A mostly helical surface that mixes oily and charged side chains poses a chemical problem: a binder gains by shielding the oily ones from water, but pays for any charge it buries without a partner. The target here, a winged helix DNA-binding domain-containing protein from a Candidatus Aenigmatarchaeota archaeon, has such a surface, and the binder is a nanobody. Nothing here is measured; every structure and outcome is a computed prediction.

Target sequence: MEAWPGFDRVVHEPVKFLILESLYTQEMSFSNLLHSLQKSMKNLSSGNLAGHLRYLERAGYINSRRWFEGRKPSVRYTISELGKRKFEEYVSGRSLDLKNRFA

Starting nanobody: DVQLVESGGGLVQPGGSLRLSCAASESLFRIYDMAWYRQGPGEQRELVAVIDNEGEQEYADSVKGRFTISRDNAKNMVYLLMSNLRPEDTAVYYCNRLFLGPWGQGTQVTVSS

Modelled complex:
């Protein structure tokens, strides 16, 4: 697939796309993300998801909050402003080039 | 988790009309640009009409003035009203988010005298 003005290779990756879509309007725990994504990708492992989340966090597309509930570690993920902007640009043809799609 | 179900196709005479429907199971339907594509026999799938997330529409030259795309964000529906149909419009019609997959089964439109 040729790139379009909002194309972003990070968002294009299927698992990363689903993570960003899930976090677009809500923060989520690791387990909620895994459960949600497994509805579409039944074979998605927790290790694979964790790798994608680390990548997205390092790249600045998502943030995490970490704390302990007693001795139990907890984490929540949120989409960052950069991640939200990149996702929106990827999925919307509102860019100035929409009219050229038919050329 | 994305499912797209196209419907409303059929056999119609030249000059006739059809209204295609697309039911989407997208959780964020409102933010996506939506499109209709078609694939004729032995041809590649081609973009026919686009409606962006703000309701602005664009059309392929071959259908401009004859086809109207619309959307209902409350129902997660996209429509294609096809008027003054020609044999050249015969194809399997698909709806999707613009530039994204996966694809539904499509709906067959056959225009024959």
């Amino acid at each position: 697939m040729e790139a379009w003005p909002g194309f972003d290779r990070v968002v294009h990756e299927p698992v990363k796309f689903l993570i960003l879509e899930s976090l677009y309007t809500q923060e989520m725990s690791f387990s909620n993300l895994l459960h949600s994504l497994q509805k579409s990708m039944k074979n998605l492992s927790s290790g694979n998801l964790a790798g994608h989340l680390r990548y997205l966090e390092r790249a600045g597309y998502i943030n995490s909050r970490r704390w302990f509930e007693g001795r139990k570690p907890s984490v929540r993920y949120t989409i960052s402003e950069l991640g939200k902007r990149k996702f929106e640009e990827y999925v919307s043809g509102r860019s100035l080039d929409l009219k050229n799609r038919f050329a | 988790d994305v499912q797209l179900v196209e419907s409303g196709g059929g056999l119609v005479q030249p000059g006739g009309s059809l209204r295609l429907s697309c039911a989407a199971s997208e959780s964020l339907f409102r933010i996506y640009d939506m499109a209709w594509y078609r694939q004729g026999p032995g041809e590649q799938r081609e973009l026919v009409a686009v409606i962006d997330n703000e309701g602005e529409q664009e059309y392929a030259d071959s259908v401009k003035g004859r086809f109207t795309i619309s959307r209902d964000n409350a129902k997660n529906m996209v429509y294609l009203l096809m008027s003054n149909l020609r044999p050249e419009d015969t194809a399997v019609y698909y709806c999707n988010r613009l530039f994204l997959g996966p694809w539904g089964q499509g709906t067959q439109v056959t225009v024959s005298s």

Numbering runs sequentially along each chain, not by an antibody scheme. Every mutation is in the binder, and each round is compared with the reference, the best design so far. The first reference is the starting nanobody, which has no reliable modelled position on the target.

Q: Is the version with serine in place of Ile31 and glutamine in place of Tyr59 predicted to be a better binder than the reference?

A: No, a poorer one. These CDR1 and CDR2 mutations trade hydrophobic surface for polar groups, but neither design docks convincingly, so contacts cannot explain the loss.

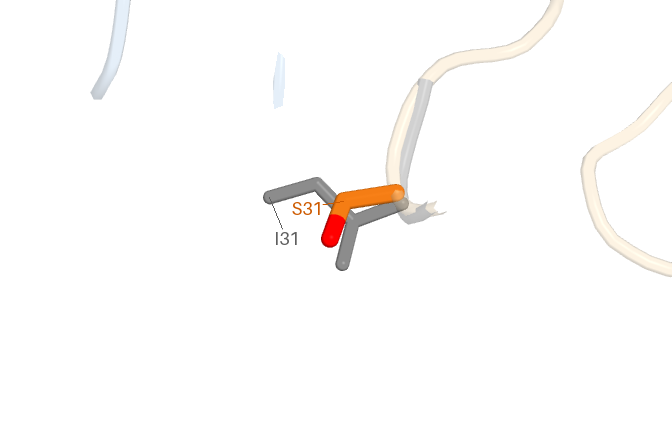
Serine in place of Ile31, with no target residue near enough to draw; close-ups show old side chains gray, new ones orange and target residues blue. Here and below, any dashes link polar atoms that lie close in one sampled model; only those that persist from model to model count as bonds in the text.

Q: Is phenylalanine in place of Leu28, with glutamine in place of Asn53, worth pursuing for predicted binding?

A: No, it is predicted to bind worse. The CDR1 and CDR2 side chains both grow, yet the binder's placement remains uncertain.

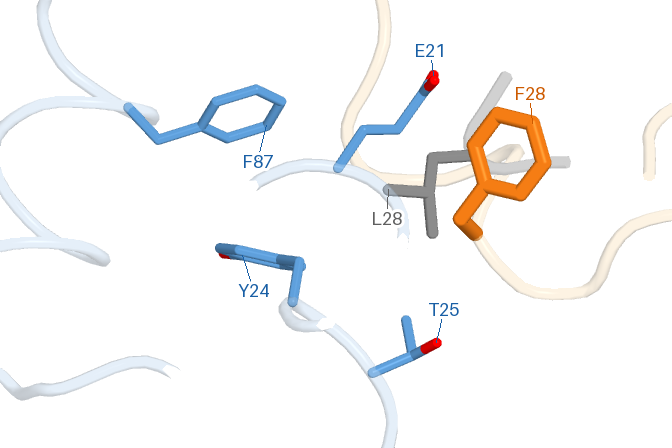
Phenylalanine in place of Leu28, with target Glu21, Tyr24, Thr25 and Phe87.

Q: Could you say whether phenylalanine in place of Tyr32, with tyrosine in place of Arg97, is favourable?

A: It is computed to be unfavourable. CDR1 loses a hydroxyl and CDR3 a positive charge, with no trustworthy pose to show which matters.

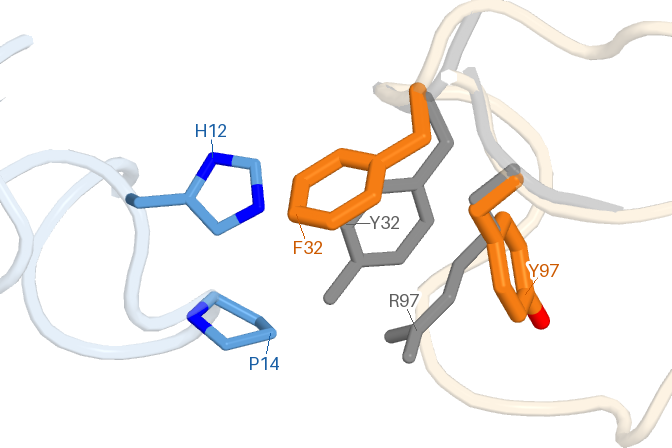
Phenylalanine in place of Tyr32 and tyrosine in place of Arg97, with target His12 and Pro14.

Q: Does threonine in place of Gln57 make a better predicted binder?

A: No, the two are about on par. Shortening this polar CDR2 side chain leaves the docking unresolved, and the mutation is not kept.

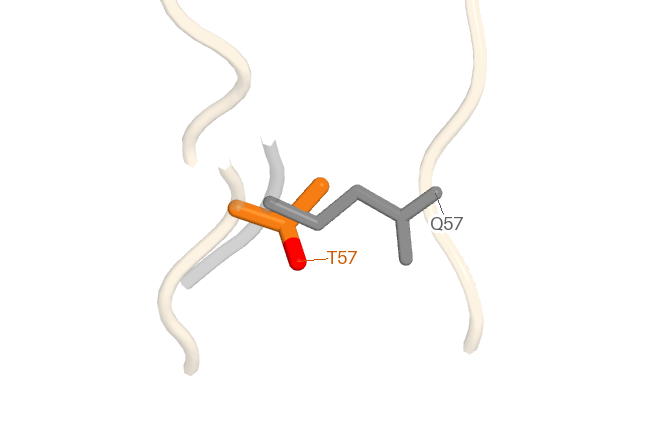
Threonine in place of Gln57, with no target residue close enough to draw.

Q: Is a variant with valine in place of Tyr32 and aspartate in place of Glu54 worth pursuing?

A: No, its predicted binding is worse. CDR1 loses an aromatic ring and a CDR2 acid shortens, again without a dependable interface to interpret.

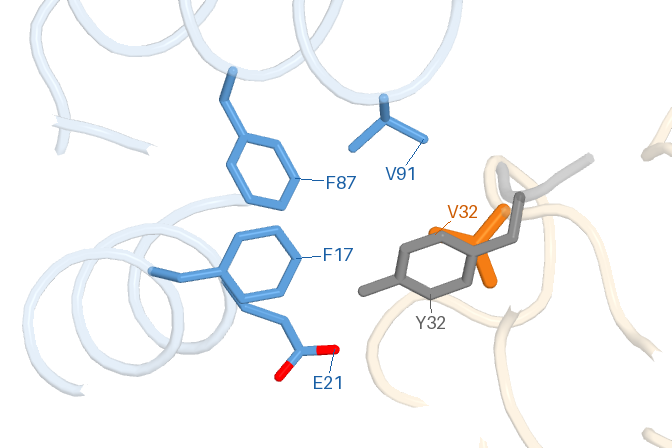
Valine in place of Tyr32, with target Phe17, Glu21, Phe87 and Val91.

Q: Is leucine in place of Asp33, with tryptophan in place of Tyr59, a favourable change?

A: Yes, it is predicted to be favourable, and becomes the reference. A credible pose appears. In CDR1, Leu33 rests against target Gly93 and forms a backbone-to-backbone hydrogen bond with target Val91, while Trp59 in CDR2 only grazes target Phe102. Removing a charge may make this close approach easier, though neither mutation is tested alone.

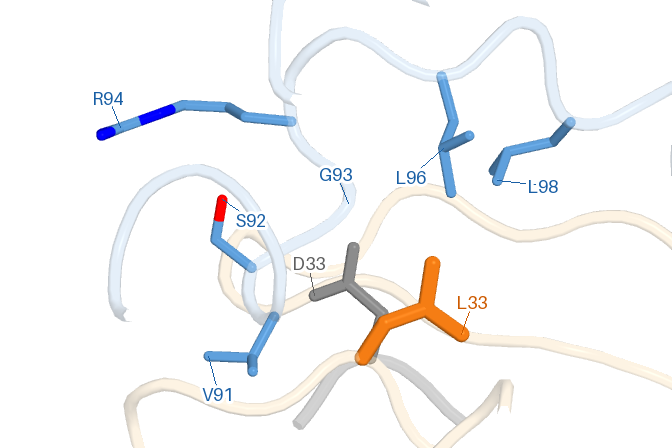
Leucine in place of Asp33, with target Val91, Gly93, Arg94 and Leu98.

Q: Would aspartate in place of Phe99 and phenylalanine in place of Leu100 improve on the reference?

A: No, this is a poorer binder in the model. In CDR3, Phe99 lay against target Met1, Trp4, Tyr90, Leu96 and Arg101; aspartate offers only a salt bridge to that arginine. Position 100 touches target Phe17 either way. The ion pair probably cannot repay so much lost packing.

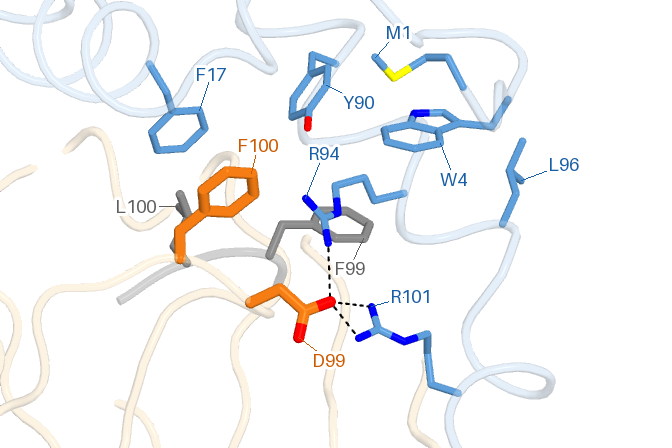
Aspartate in place of Phe99 and phenylalanine in place of Leu100, with target Met1, Trp4, Phe17, Tyr90 and Arg101.

Q: Is histidine in place of Glu26, with leucine in place of Asn53, worth taking further?

A: No, it is expected to bind worse. Glu26 in CDR1 sat near the like charge of target Glu21, and Asn53 in CDR2 touched target Ser92. Removing a repulsion sounds helpful, yet the pose becomes unreliable, and the old contacts do not say why.

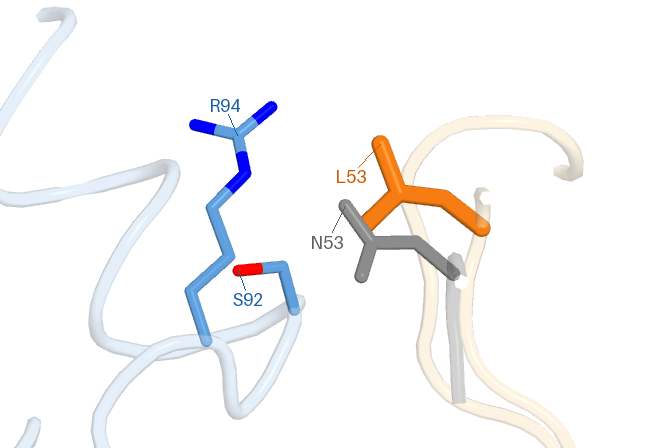
Leucine in place of Asn53, with target Ser92 and Arg94.

Q: Could you say whether serine in place of Glu56 is favourable?

A: It is predicted to be roughly neutral, so the reference stands. Either side chain at this CDR2 position merely brushes target Leu98, leaving little to gain or lose in this pose.

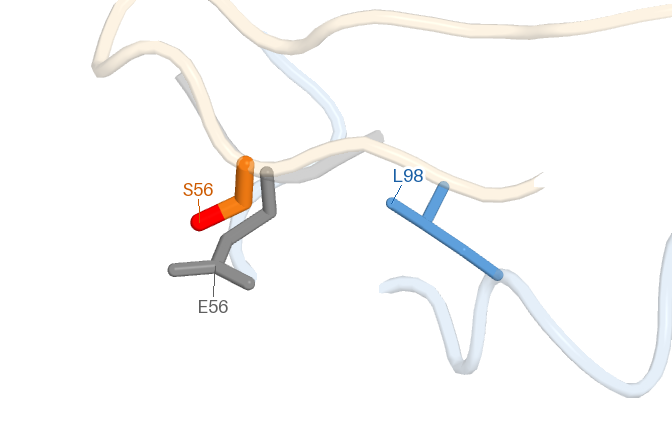
Serine in place of Glu56, with target Leu98.

Q: Is the version with leucine in place of Phe29 and phenylalanine in place of Leu100 the better predicted binder?

A: Yes, and it becomes the reference. In CDR1, Phe29 had no steady partner, whereas Leu29 meets target Tyr24 and Phe87. Leu100 touched only target Phe17, while the broader ring of Phe100 also covers target Pro14 and Leu18. The pose shifts: the binder's Asp1 and Gln3 gain hydrogen bonds to target Ser40, while its Leu28 leaves target Tyr24 and Thr25 and its Leu33 loses the backbone bond. Wider hydrophobic contact plausibly helps, but the credit belongs to the pair.

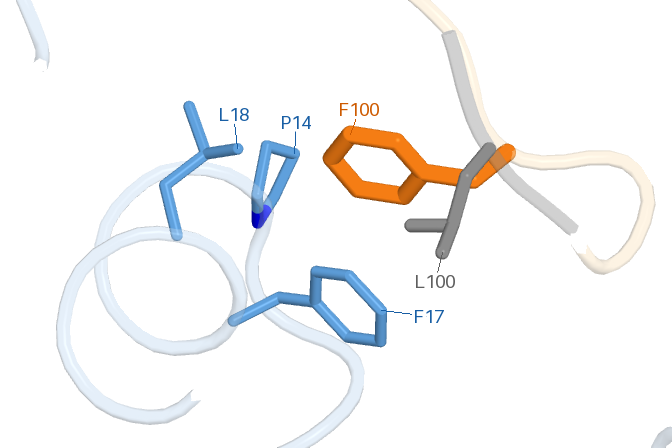
Phenylalanine in place of Leu100, with target Pro14, Phe17 and Leu18.

Q: Is serine in place of Leu29, with glycine in place of Leu98, worth pursuing?

A: No, it is predicted to bind far worse. Leu29 gives up its aromatic partners, and no reliable pose survives. The binder's Leu98, in CDR3, lay against target Phe17, Val91 and Ser95, with a backbone hydrogen bond to target Arg94. Glycine probably leaves a hollow there and loosens the loop.

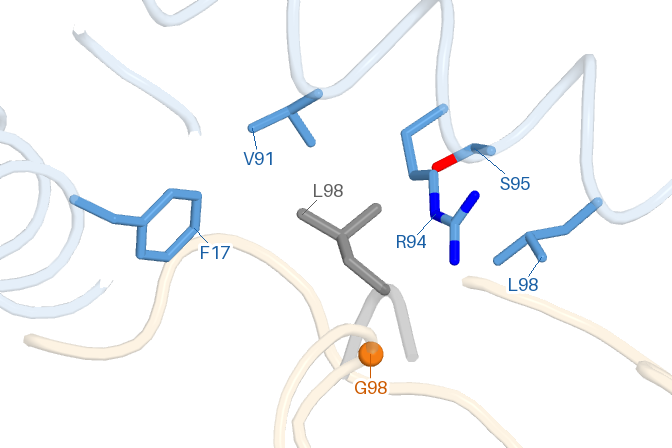
Glycine in place of binder Leu98, with target Phe17, Val91, Arg94, Ser95 and Leu98.

Q: Is glycine in place of Tyr32, with glutamate in place of Leu33, a favourable change?

A: No, it is computed to be strongly unfavourable. Tyr32 nestled among target Phe17, Glu21, Phe87 and Val91 and hydrogen-bonded to that glutamate. Leu33 lay along target Ser95, Leu98 and Lys99. Deleting the ring and putting a charge beside the target's leucine may both explain why the docking becomes uncertain.

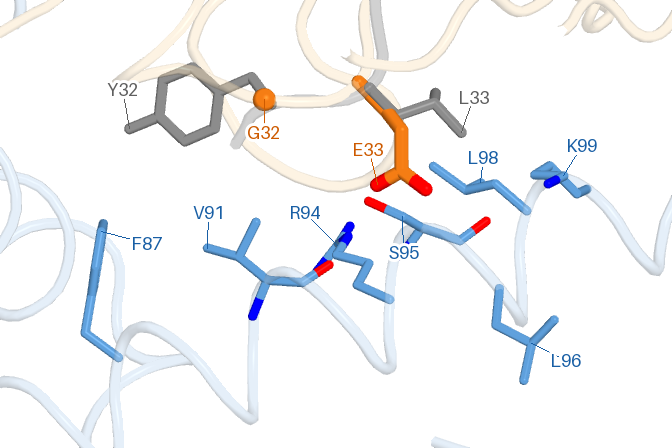
Glycine in place of Tyr32 and glutamate in place of Leu33, overlaid on the earlier pose with target Phe87, Val91, Ser95, Leu98 and Lys99.

Q: Does aspartate in place of Phe99, on its own, make a better predicted binder?

A: Yes, and it is the new reference. Asp99 keeps the backbone hydrogen bond to target Arg94 and the contact with target Leu98, and adds a salt bridge to target Arg101, which the binder's Leu47 now also touches. When this mutation appeared earlier, Phe99 had a broad hydrophobic patch to lose. The shifted pose has already left that patch, so the ion pair probably comes at little cost.

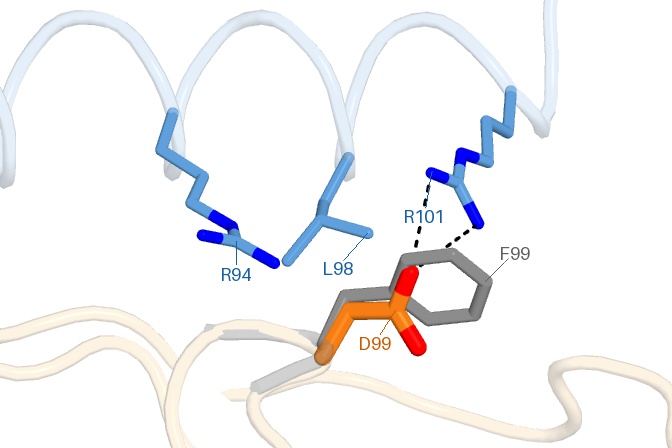
Aspartate in place of Phe99, with target Arg94, Leu98 and Arg101.

Q: Is tyrosine in place of Trp59, with leucine in place of Asp99, worth pursuing?

A: No, modelled binding is worse. Either ring at position 59 just skims target Phe102. Leu99 forfeits the salt bridge and settles against target Met1, Trp4 and Tyr90 as the pose shifts, pulling the binder's Leu29 and Gln3 from their partners. An oily residue here seems to draw the loop into a less favourable arrangement.

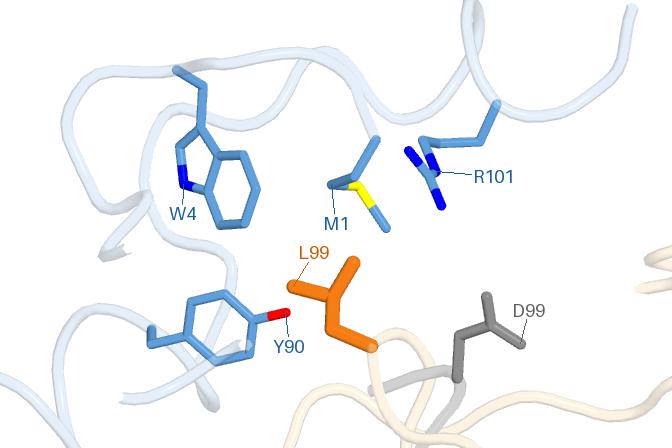
Leucine in place of Asp99, with target Met1, Trp4, Tyr90 and Arg101.

Q: Could you say whether asparagine in place of Arg97, with leucine in place of Phe100, is favourable?

A: It is predicted to be very unfavourable. Arg97 made a salt bridge with target Glu21, which short, neutral asparagine cannot reproduce, and Phe100 covered target Pro14, Phe17 and Leu18. The pose is no longer dependable. Earlier designs dock with Leu100, which suggests that losing the arginine matters, though it is not isolated.

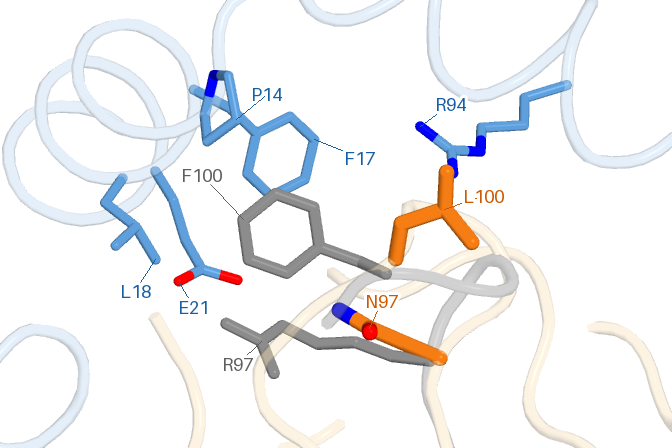
Asparagine in place of Arg97 and leucine in place of Phe100, overlaid on the earlier pose with target Pro14, Phe17, Leu18 and Glu21.

Q: Would serine in place of Glu56 and isoleucine in place of Gly101 improve on the reference?

A: Yes, this is the better predicted binder, and both mutations carry forward. In CDR3, Gly101 had no lasting contact, whereas Ile101 reaches the hydrophobic target Met41. Glu56 had come to form a salt bridge with target Lys99; Ser56 hydrogen-bonds to that lysine instead, and the binder's Asp52 gains contact with it. The binder's Leu28 returns to target Tyr24 as Leu29 lets go. Isoleucine is a tempting explanation, but serine was neutral only in a different pose, so either may contribute.

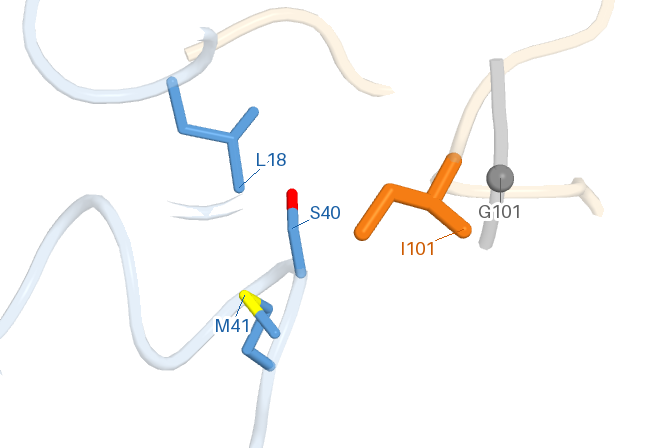
Isoleucine in place of Gly101, with target Leu18, Ser40 and Met41.

Q: Is valine in place of Leu33, with aspartate in place of Phe100, worth pursuing?

A: No, it is expected to bind far worse, with no convincing pose. Valine has less reach toward target Ser95, Leu98 and Lys99. Aspartate brings a charge where the ring met target Pro14, Phe17 and Leu18, none of which can balance it. That is probably the heavier cost.

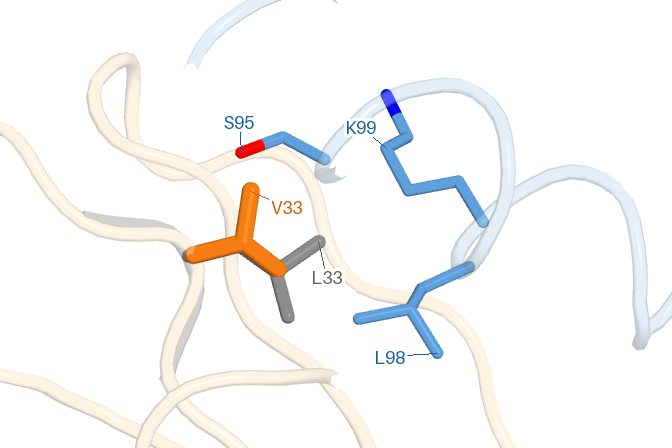
Valine in place of Leu33, overlaid on the earlier pose with target Ser95, Leu98 and Lys99.

The best design is therefore the one from the round that introduced Ile101. It carries Leu29, Leu33, Ser56, Trp59, Asp99, Phe100 and Ile101, has a confidently modelled interface, and is predicted to bind far better than the start.

Final nanobody: DVQLVESGGGLVQPGGSLRLSCAASESLLRIYLMAWYRQGPGEQRELVAVIDNEGSQEWADSVKGRFTISRDNAKNMVYLLMSNLRPEDTAVYYCNRLDFIPWGQGTQVTVSS

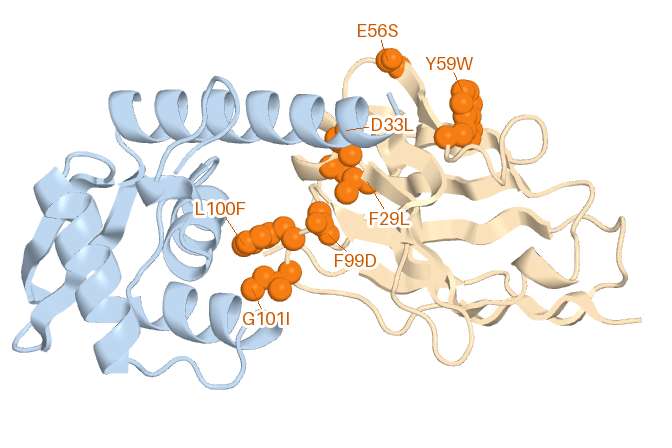
The final complex, with the target pale blue, the binder pale orange and side chains that differ from the start as orange spheres.

The predictions favour a hydrophobic centre supplied by CDR1 and CDR3. That means tyrosine at binder position 32 against target Phe87 and Val91, leucine at 33 along target Ser95 to Lys99, leucine at 98 against target Phe17 and Val91, phenylalanine at 100 over target Pro14, Phe17 and Leu18, and isoleucine at 101 beside target Met41. Around it they favour matched polar partners: binder Arg97 and Tyr32 for target Glu21, binder Asp99 for target Arg101, and binder Asp52 and Ser56 for target Lys99.

They disfavour glycine at binder positions 32 and 98, acids at 33 and 100, loss of the positive charge at 97, and, in the final pose, an oily residue at 99. Most of this evidence comes from paired mutations, and position 99 shows that a side chain's value can depend on how the rest of the binder sits.